A phenylalanine set beside a proline in a loop was the most distinctive residue of this site on a bacterial 4Fe-4S dicluster domain-containing protein. The site also took in hydrophobic strand residues, an acidic loop and a helix near the target's C-terminus. The binder was a 63-residue miniprotein that met this surface with two helices. None of these binders was made or assayed, so all structures and binding effects are predictions.

Target sequence: MDVKTLIIHPEKCNNCGDCETACIKTRTSLTSPGLSCIRILKSNEDEEFFFPVACKQCENAPCLATCPKEAIYRDVELDRVLIDRQKCVGCGMCVSACPFGAMKLDKQKAKSYKCDLCDGSPECVKVCEPRAIEYQTFEMLKRPNMVHVAGKLARLAKP

Starting binder sequence: HELDLEQMSYSELLELAMIVFEQEVMKAAAEGKINDEVYQEIFDRAIALARDAHEQNERRKNQ

Co-folded model of the target and the binder:
Amino acid sequence: MDVKTLIIHPEKCNNCGDCETACIKTRTSLTSPGLSCIRILKSNEDEEFFFPVACKQCENAPCLATCPKEAIYRDVELDRVLIDRQKCVGCGMCVSACPFGAMKLDKQKAKSYKCDLCDGSPECVKVCEPRAIEYQTFEMLKRPNMVHVAGKLARLAKP
Amino acid sequence: HELDLEQMSYSELLELAMIVFEQEVMKAAAEGKINDEVYQEIFDRAIALARDAHEQNERRKNQ
Repeated sequence: MDVKTLIIHPEKCNNCGDCETACIKTRTSLTSPGLSCIRILKSNEDEEFFFPVACKQCENAPCLATCPKEAIYRDVELDRVLIDRQKCVGCGMCVSACPFGAMKLDKQKAKSYKCDLCDGSPECVKVCEPRAIEYQTFEMLKRPNMVHVAGKLARLAKP
Repeated sequence: HELDLEQMSYSELLELAMIVFEQEVMKAAAEGKINDEVYQEIFDRAIALARDAHEQNERRKNQ
């Protein structure tokens, strides 16, 4: 598959905020001013660990499944999930359905908003000097094996 | 070729921790238990898992 996606390397993130600023700037034609689709999540357990949170463009998207107006659809050209703003009524059900907090509500326009990958040219990637955010084809390396090993890690935490 | 926690760098352990984070978030969401506080708690627990595993690996190397 030659489909590109956002690849996050949180260990490289330095919390500079440039990705948020760039996203805000590019979205002023689509949403109210000052809104960003990306944010940096900060850990209380490691104050030097920063995680840029962006929409995963989920295969079985909960936001798509819950929308009562069927405003959310998959764009197969770039393999992304999009919102038809003509159908969206700003009810916020998709915001509650997204487990990653990547779906947001624009209160001023009464519309939901989410990352659209900047139509294949993500500005957050362009400004990220440490390359914590990249836009690349994803090469799967034994993903079922990683899920199994992650299960082992999770079991170690049982106090 | 099977992945082994003992051979993983801290960076690789953090990658696994983000898989754990995602799984736990999806589980909590399916049970109707997700909110901002739970989201943050799951995230912090996942980071702690990676850090603890990394510390165990470092102690083994120093023996």

Each design was built from and compared with the reference, meaning the best design up to that point.

## Design 1: A29->P and L49->I

In the starting binder, A29 on the first helix touched target P99, and L49 on the second lay against target L153 and A157. Mutating both was predicted to be damaging. No reliable pose emerged to explain why, though proline may have disturbed one helix, and β-branched isoleucine may have suited the other less well.

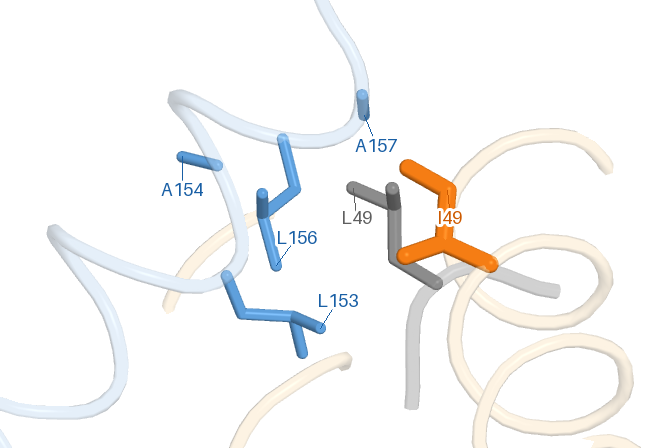
Binder mutation L49->I near target L153, A154, L156 and A157, with the old side chain gray, the new one orange and target residues blue. Each close-up shows one of several predicted models, with close polar atoms joined by dashes; a bond that most other predictions lack is treated as absent in the text.

## Design 2: L16->M

Binder L16 rested on M146, V149 and A150 of the target's C-terminal helix. Methionine was predicted to be tolerated, and the reference stayed unchanged. M16 covered the same residues while binder M8 reached target V149, suggesting that either hydrophobic side chain could fill this space.

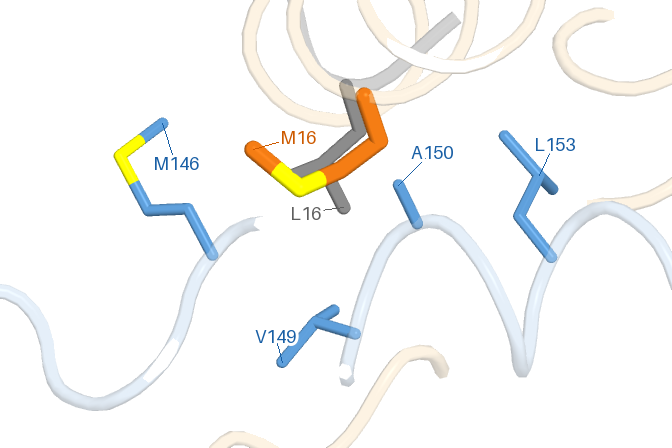
Binder mutation L16->M beside target M146, V149, A150 and L153.

## Design 3: L49->K and D52->Y

Binder L49 touched target L153 and A157, whereas D52 had no steady partner. The double mutant was more likely to bind, by the model, and became the reference. K49 lay along target L153 and A154 and hydrogen-bonded to the L156 backbone, while Y52 met target K158 and P159. Wider coverage of the target's tail may have helped, but neither mutation could be credited alone.

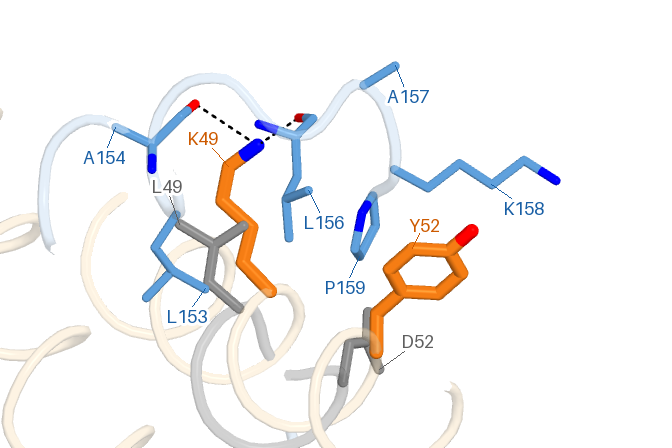
Binder mutations L49->K and D52->Y with target L153, A154, L156, K158 and P159.

## Design 4: E15->R

Binder E15, on the first helix, leaned on target M146. Reversing its charge was computed to be neutral and was not kept. R15 formed a salt bridge with target E11, hydrogen-bonded to H9 and touched P10. Binder Y39 lost its hydrogen bond to the target F100 backbone, which may have offset these additions.

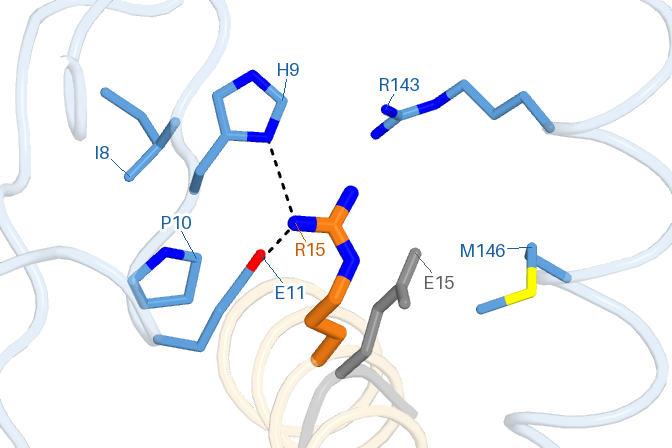
Binder mutation E15->R among target H9, P10, E11 and M146.

## Design 5: F43->E and K49->L

Binder F43 sat among target L41, K42, S43, F49 and F51, and K49 contacted target L153, A154 and the L156 backbone. The pair was predicted to be severely damaging, and the complex could not be modelled with confidence. A plausible cause was the carboxylate placed against a largely hydrophobic patch, although F43->E was not examined alone.

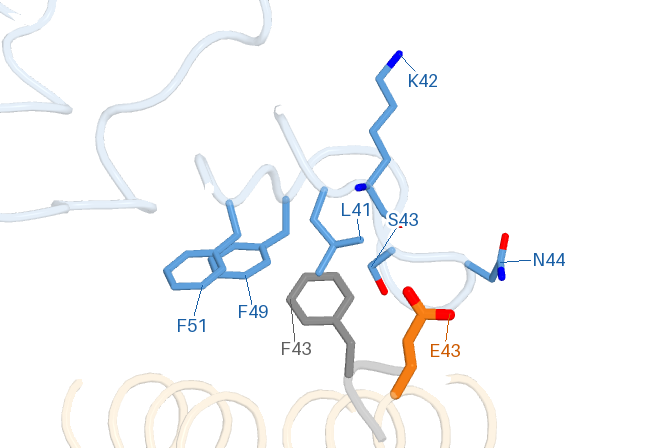
Binder mutation F43->E, laid onto the reference pose, with target L41, K42, S43, F49 and F51.

## Design 6: M8->E and E15->D

Binder M8, in the N-terminal loop, grazed target M146 and V149, and E15 also touched M146. By the model, this design was about as likely to bind as the reference, which was retained. E8 found no lasting partner, D15 approached the like charge of target E11, and binder E22 left target F100. The contacts given up apparently mattered little.

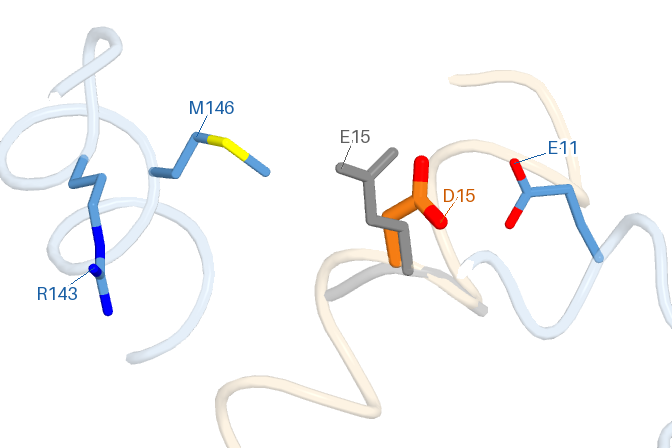
Binder mutation E15->D near target E11, R143 and M146.

## Design 7: E15->R, Y39->R and K49->L

Binder E15 touched target M146, and K49 lay on the target's C-terminal helix. Binder Y39 rested against target L41 and F100 and hydrogen-bonded to the F100 backbone. The combination was computed to be highly favorable and became the reference.

Binder R39 kept contact with target F100 and hydrogen-bonded to the P99 backbone, while binder I34 also reached P99. L49 covered target L153, L156 and A157, R15 only brushed target E11, and binder D44 let go of target N44. Arginine pairs well with backbone carbonyls, so a better grip on the P99 loop was a plausible reason, though the mutations shared the credit.

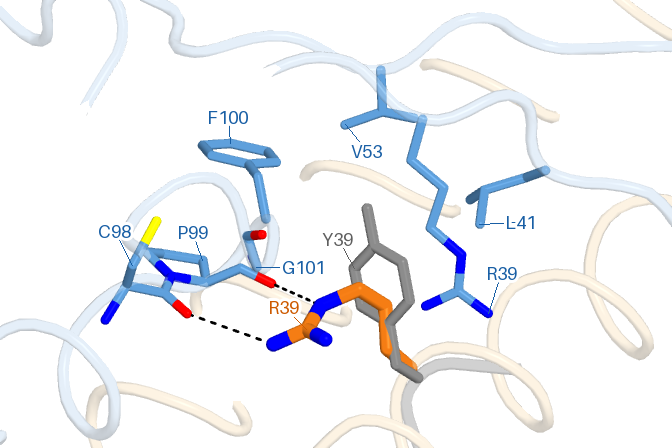
Binder mutation Y39->R with target L41, P99, F100 and the target's own R39.

## Design 8: L5->W, R39->F and A53->M

Binder L5 nestled against target V149, K152 and L153, binder R39 held the P99 loop, and A53 skimmed target L153 and L156. The result was far less likely to bind, by the model. W5 had no stable contact, F39 touched target L41 and F100 without a hydrogen bond, and M53 met target L153. Binder I34 also left P99, and binder R51 lost its salt bridge to target E45, so the cost may have had several sources.

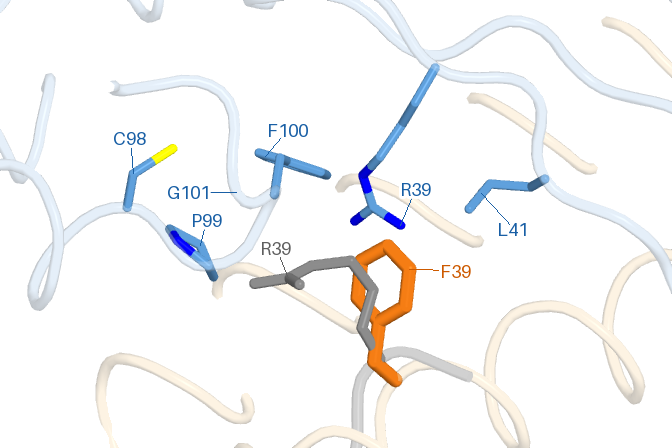
Binder mutation R39->F beside target L41, P99 and F100.

## Design 9: A17->V, E22->L and Q40->Y

Binder A17 lightly touched target L153, E22 lay on target F100 and formed a salt bridge with K56, and Q40 hydrogen-bonded to the target K42 backbone. These mutations were computed to be strongly unfavorable. Added bulk or lost polar contacts could have been responsible, but without a dependable pose the cause remained open.

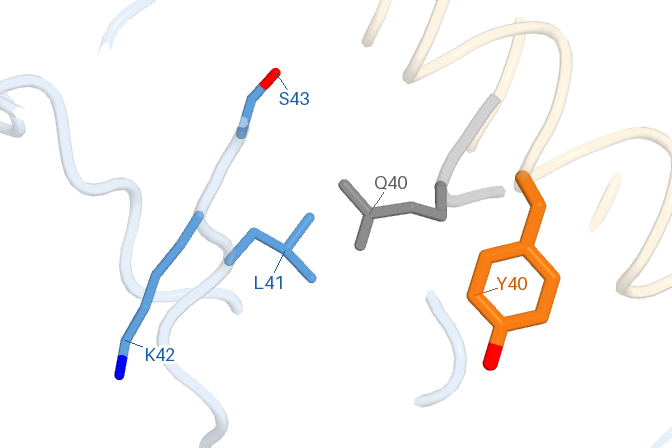
Binder mutation Q40->Y, laid onto the reference pose, with target L41, K42 and S43.

## Design 10: E22->R, D44->S and I47->L

Binder E22 paired with target K56, D44 hydrogen-bonded to target S43, and I47 touched target E45 and F49. Replacing all three was predicted to be very damaging. R22 stayed on F100 but brought positive charge close to K56, S44 only grazed target N44, and L47 sat on S43 and F49. Binder Y10 also lost its hold on target D46. Repulsion and missing hydrogen bonds may both have contributed.

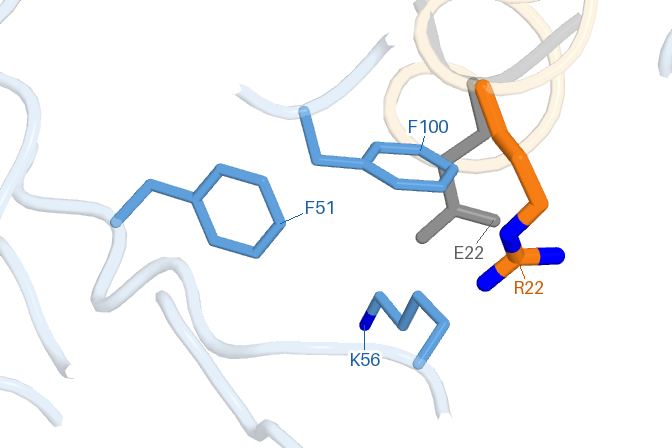
Binder mutation E22->R near target F51, K56 and F100.

## Design 11: E22->W

Here binder E22, the partner of target K56 and F100, was mutated alone. Tryptophan was predicted to be tolerated, though it was not carried forward. Its ring lay against target F51, V53 and F100, so hydrophobic contact seemed to compensate for the lost salt bridge.

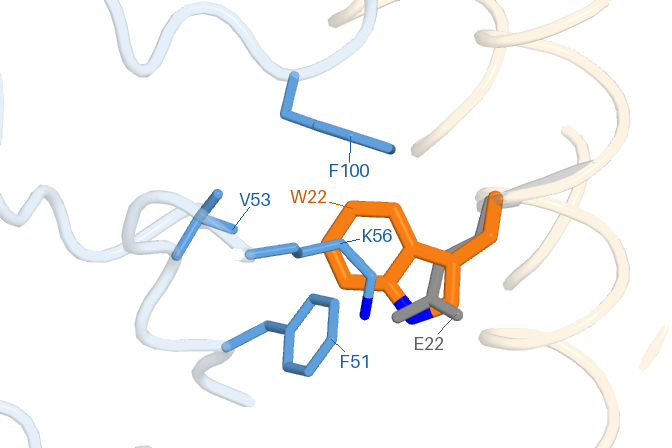
Binder mutation E22->W among target F51, V53, K56 and F100.

## Design 12: R15->K

Binder R15 made only glancing contact with target E11. Lysine was predicted to be advantageous, and this design became the reference. K15 settled against E11, binder I19 reached target V147, and binder E22 gained a salt bridge with target R143, although binder L3 left target M146. The smaller positive side chain may have let the first helix seat more closely.

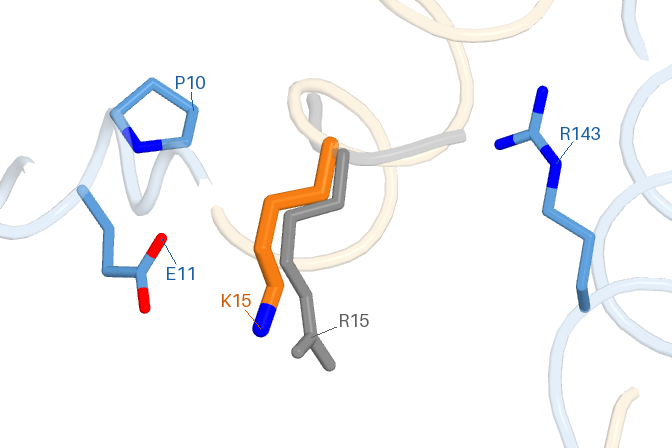
Binder mutation R15->K with target P10, E11 and R143.

## Design 13: M18->F

Binder M18 lay against the rings of target F49 and F51. Phenylalanine was computed to be unfavorable. F18 kept F51 but traded F49 for target I8 and P10, while binder Y10 lost target D46 and binder L16 lost target L153. A rigid ring probably fitted less easily than flexible methionine and displaced its neighbors.

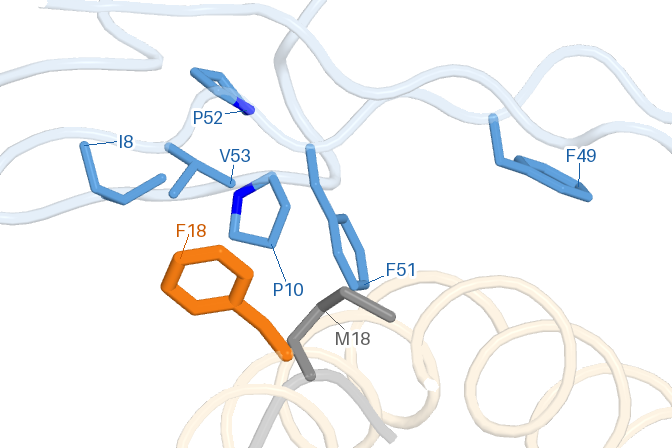
Binder mutation M18->F among target I8, P10, F49 and F51.

## Design 14: L49->K

Binder L49 rested on target L153 and A157. Lysine alone left binding about as likely, by the model, so leucine stayed. K49 hydrogen-bonded to the backbone of target A154, L156 and P159, but the binder's contacts with target V147 and R143 disappeared. Either long side chain seemed to serve, which hinted that Y52 had mattered more in design 3.

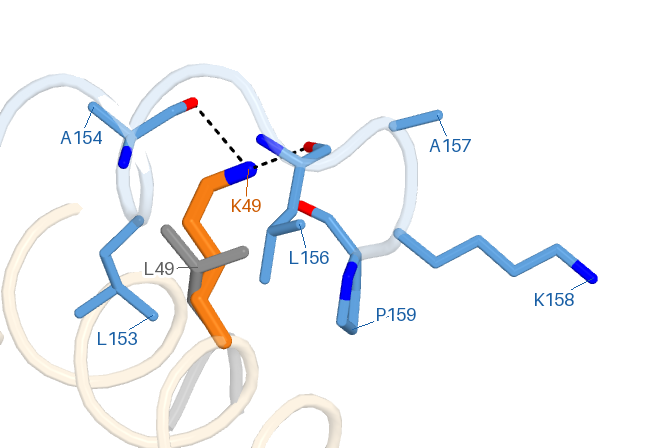
Binder mutation L49->K beside target L153, A154, L156, A157 and P159.

## Design 15: L3->N and V25->L

Binder L3 touched target V149, and V25 sat on target P99 and F100. The pair was computed to be neutral and was not adopted. N3 had no persistent contact, L25 kept both of valine's partners, and the contacts with target V147 and R143 were again lost. Position 3 appeared peripheral, and position 25 seemed to have room for a larger aliphatic group.

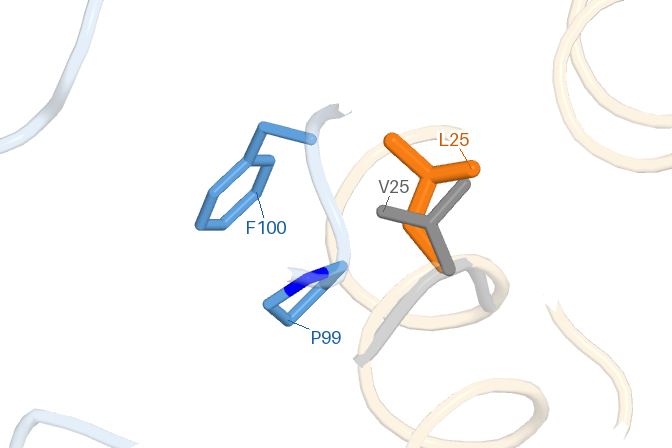
Binder mutation V25->L against target P99 and F100.

## Design 16: L14->V

Binder L14, on the first helix, leaned on target F49. With valine, the design was much less likely to bind, by the model. V14 still touched F49, so the local contact did not explain the drop. Elsewhere, binder I19, E22 and D44 lost their links to target V147, R143 and S43, respectively. Valine's shorter reach and lower helix propensity may have altered how the binder sat.

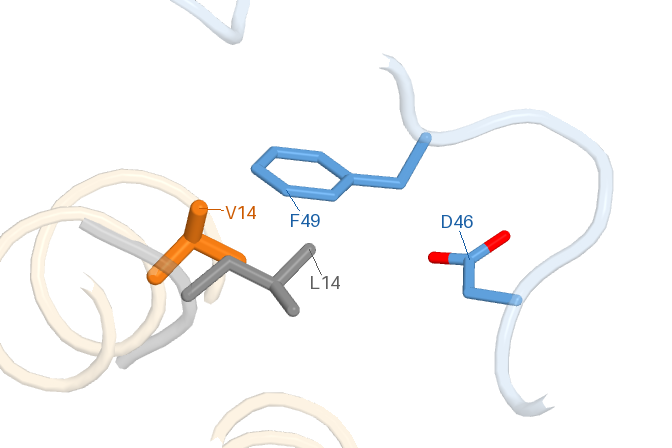
Binder mutation L14->V near target D46 and F49.

## Design 17: L16->M and I47->Y

Binder L16 spanned target M146, V149, A150 and L153, and I47 touched target E45 and F49. Together the mutations were predicted to be damaging. M16 kept only M146 and V149. Y47 stayed on F49 and hydrogen-bonded to target D46, which binder Y10 released. Since L16->M had been tolerated in an earlier background, the bulky tyrosine was the likelier, though unproven, cause.

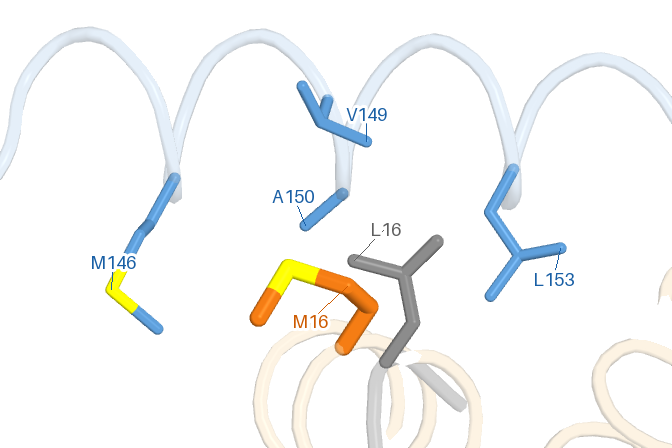
Binder mutation L16->M with target M146, V149, A150 and L153.

## Design 18: L14->W and R51->K

Binder L14 contacted target F49, while R51 held target E45 through a salt bridge and a hydrogen bond to its backbone. This design was computed to be markedly unfavorable. W14 spread over target P10, E11 and F49, and K51 paired with target D46 instead of E45. Binder Y10 lost D46 and binder M18 lost F49, suggesting that the new contacts crowded out more useful ones.

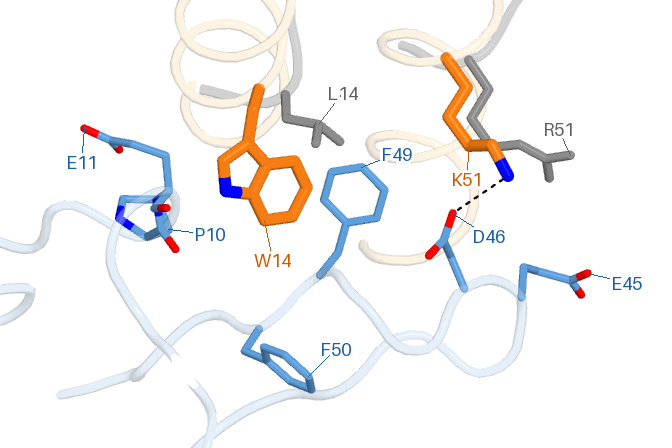
Binder mutations L14->W and R51->K among target P10, E11, E45, D46 and F49.

## Design 19: L14->K, E22->L and A48->R

Binder L14 lay on target F49, E22 formed salt bridges with target K56 and R143, and A48 just reached target E45. The set was predicted to be tolerated, leaving the reference in place. K14 kept F49 and paired with target D46, L22 touched target F100, and R48 paired with E45. New salt bridges to the acidic loop may have balanced those lost at position 22.

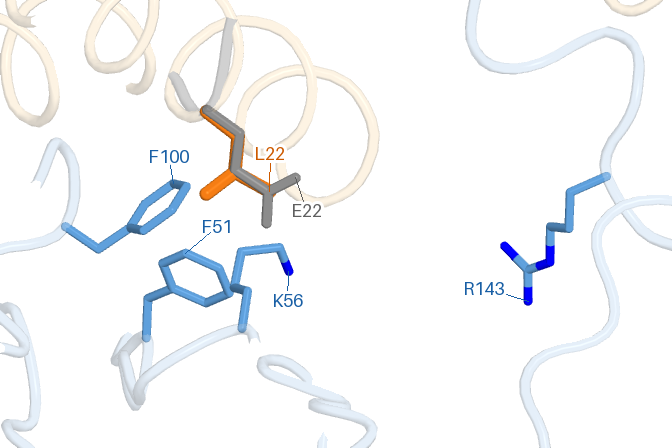
Binder mutation E22->L near target F51, K56, F100 and R143.

## What the predictions favored

The best design overall was design 12, which differed from the start by E15->K, Y39->R and D52->Y and was far more likely to bind, by the model.

Final binder sequence: HELDLEQMSYSELLKLAMIVFEQEVMKAAAEGKINDEVRQEIFDRAIALARYAHEQNERRKNQ

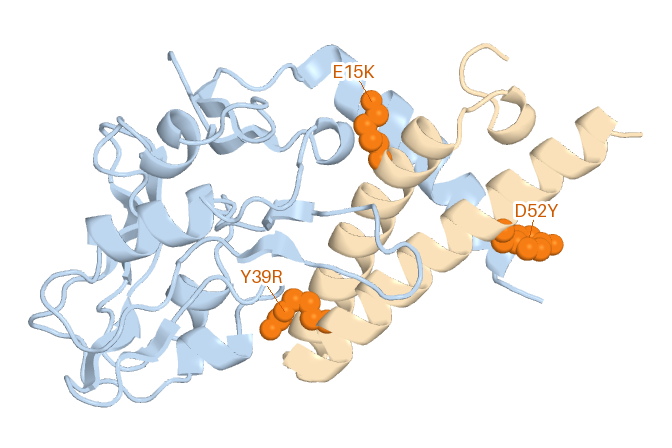
The whole final complex, with the target pale blue, the binder pale orange and side chains that differ from the start as orange spheres.

The predictions favored hydrophobic coverage of three target surfaces. Binder L14, M18, F21, F43 and I47 covered the patch around target L41, F49 and F51. Binder V25, M26, A29 and I34 surrounded the loop bearing target P99 and F100. Binder L5, L16, I19, V20, L49 and Y52 lined the target's C-terminal helix, where position 49 also accepted lysine.

Around these surfaces, the favored binder had arginine at 39 for the target P99 backbone, lysine at 15 beside target E11, and Y10, D44 and R51 as polar partners for target D46, S43 and E45. Position 22 could use either glutamate to pair with target K56 or a hydrophobic side chain to cover F100.

The predictions argued against valine at binder position 14 and phenylalanine at 18, where a longer and a more flexible side chain, respectively, fared better. With less certainty, because they came only in combinations, the results also discouraged proline at 29, glutamate at 43, arginine at 22, and large aromatic replacements at 5, 14, 40 and 47.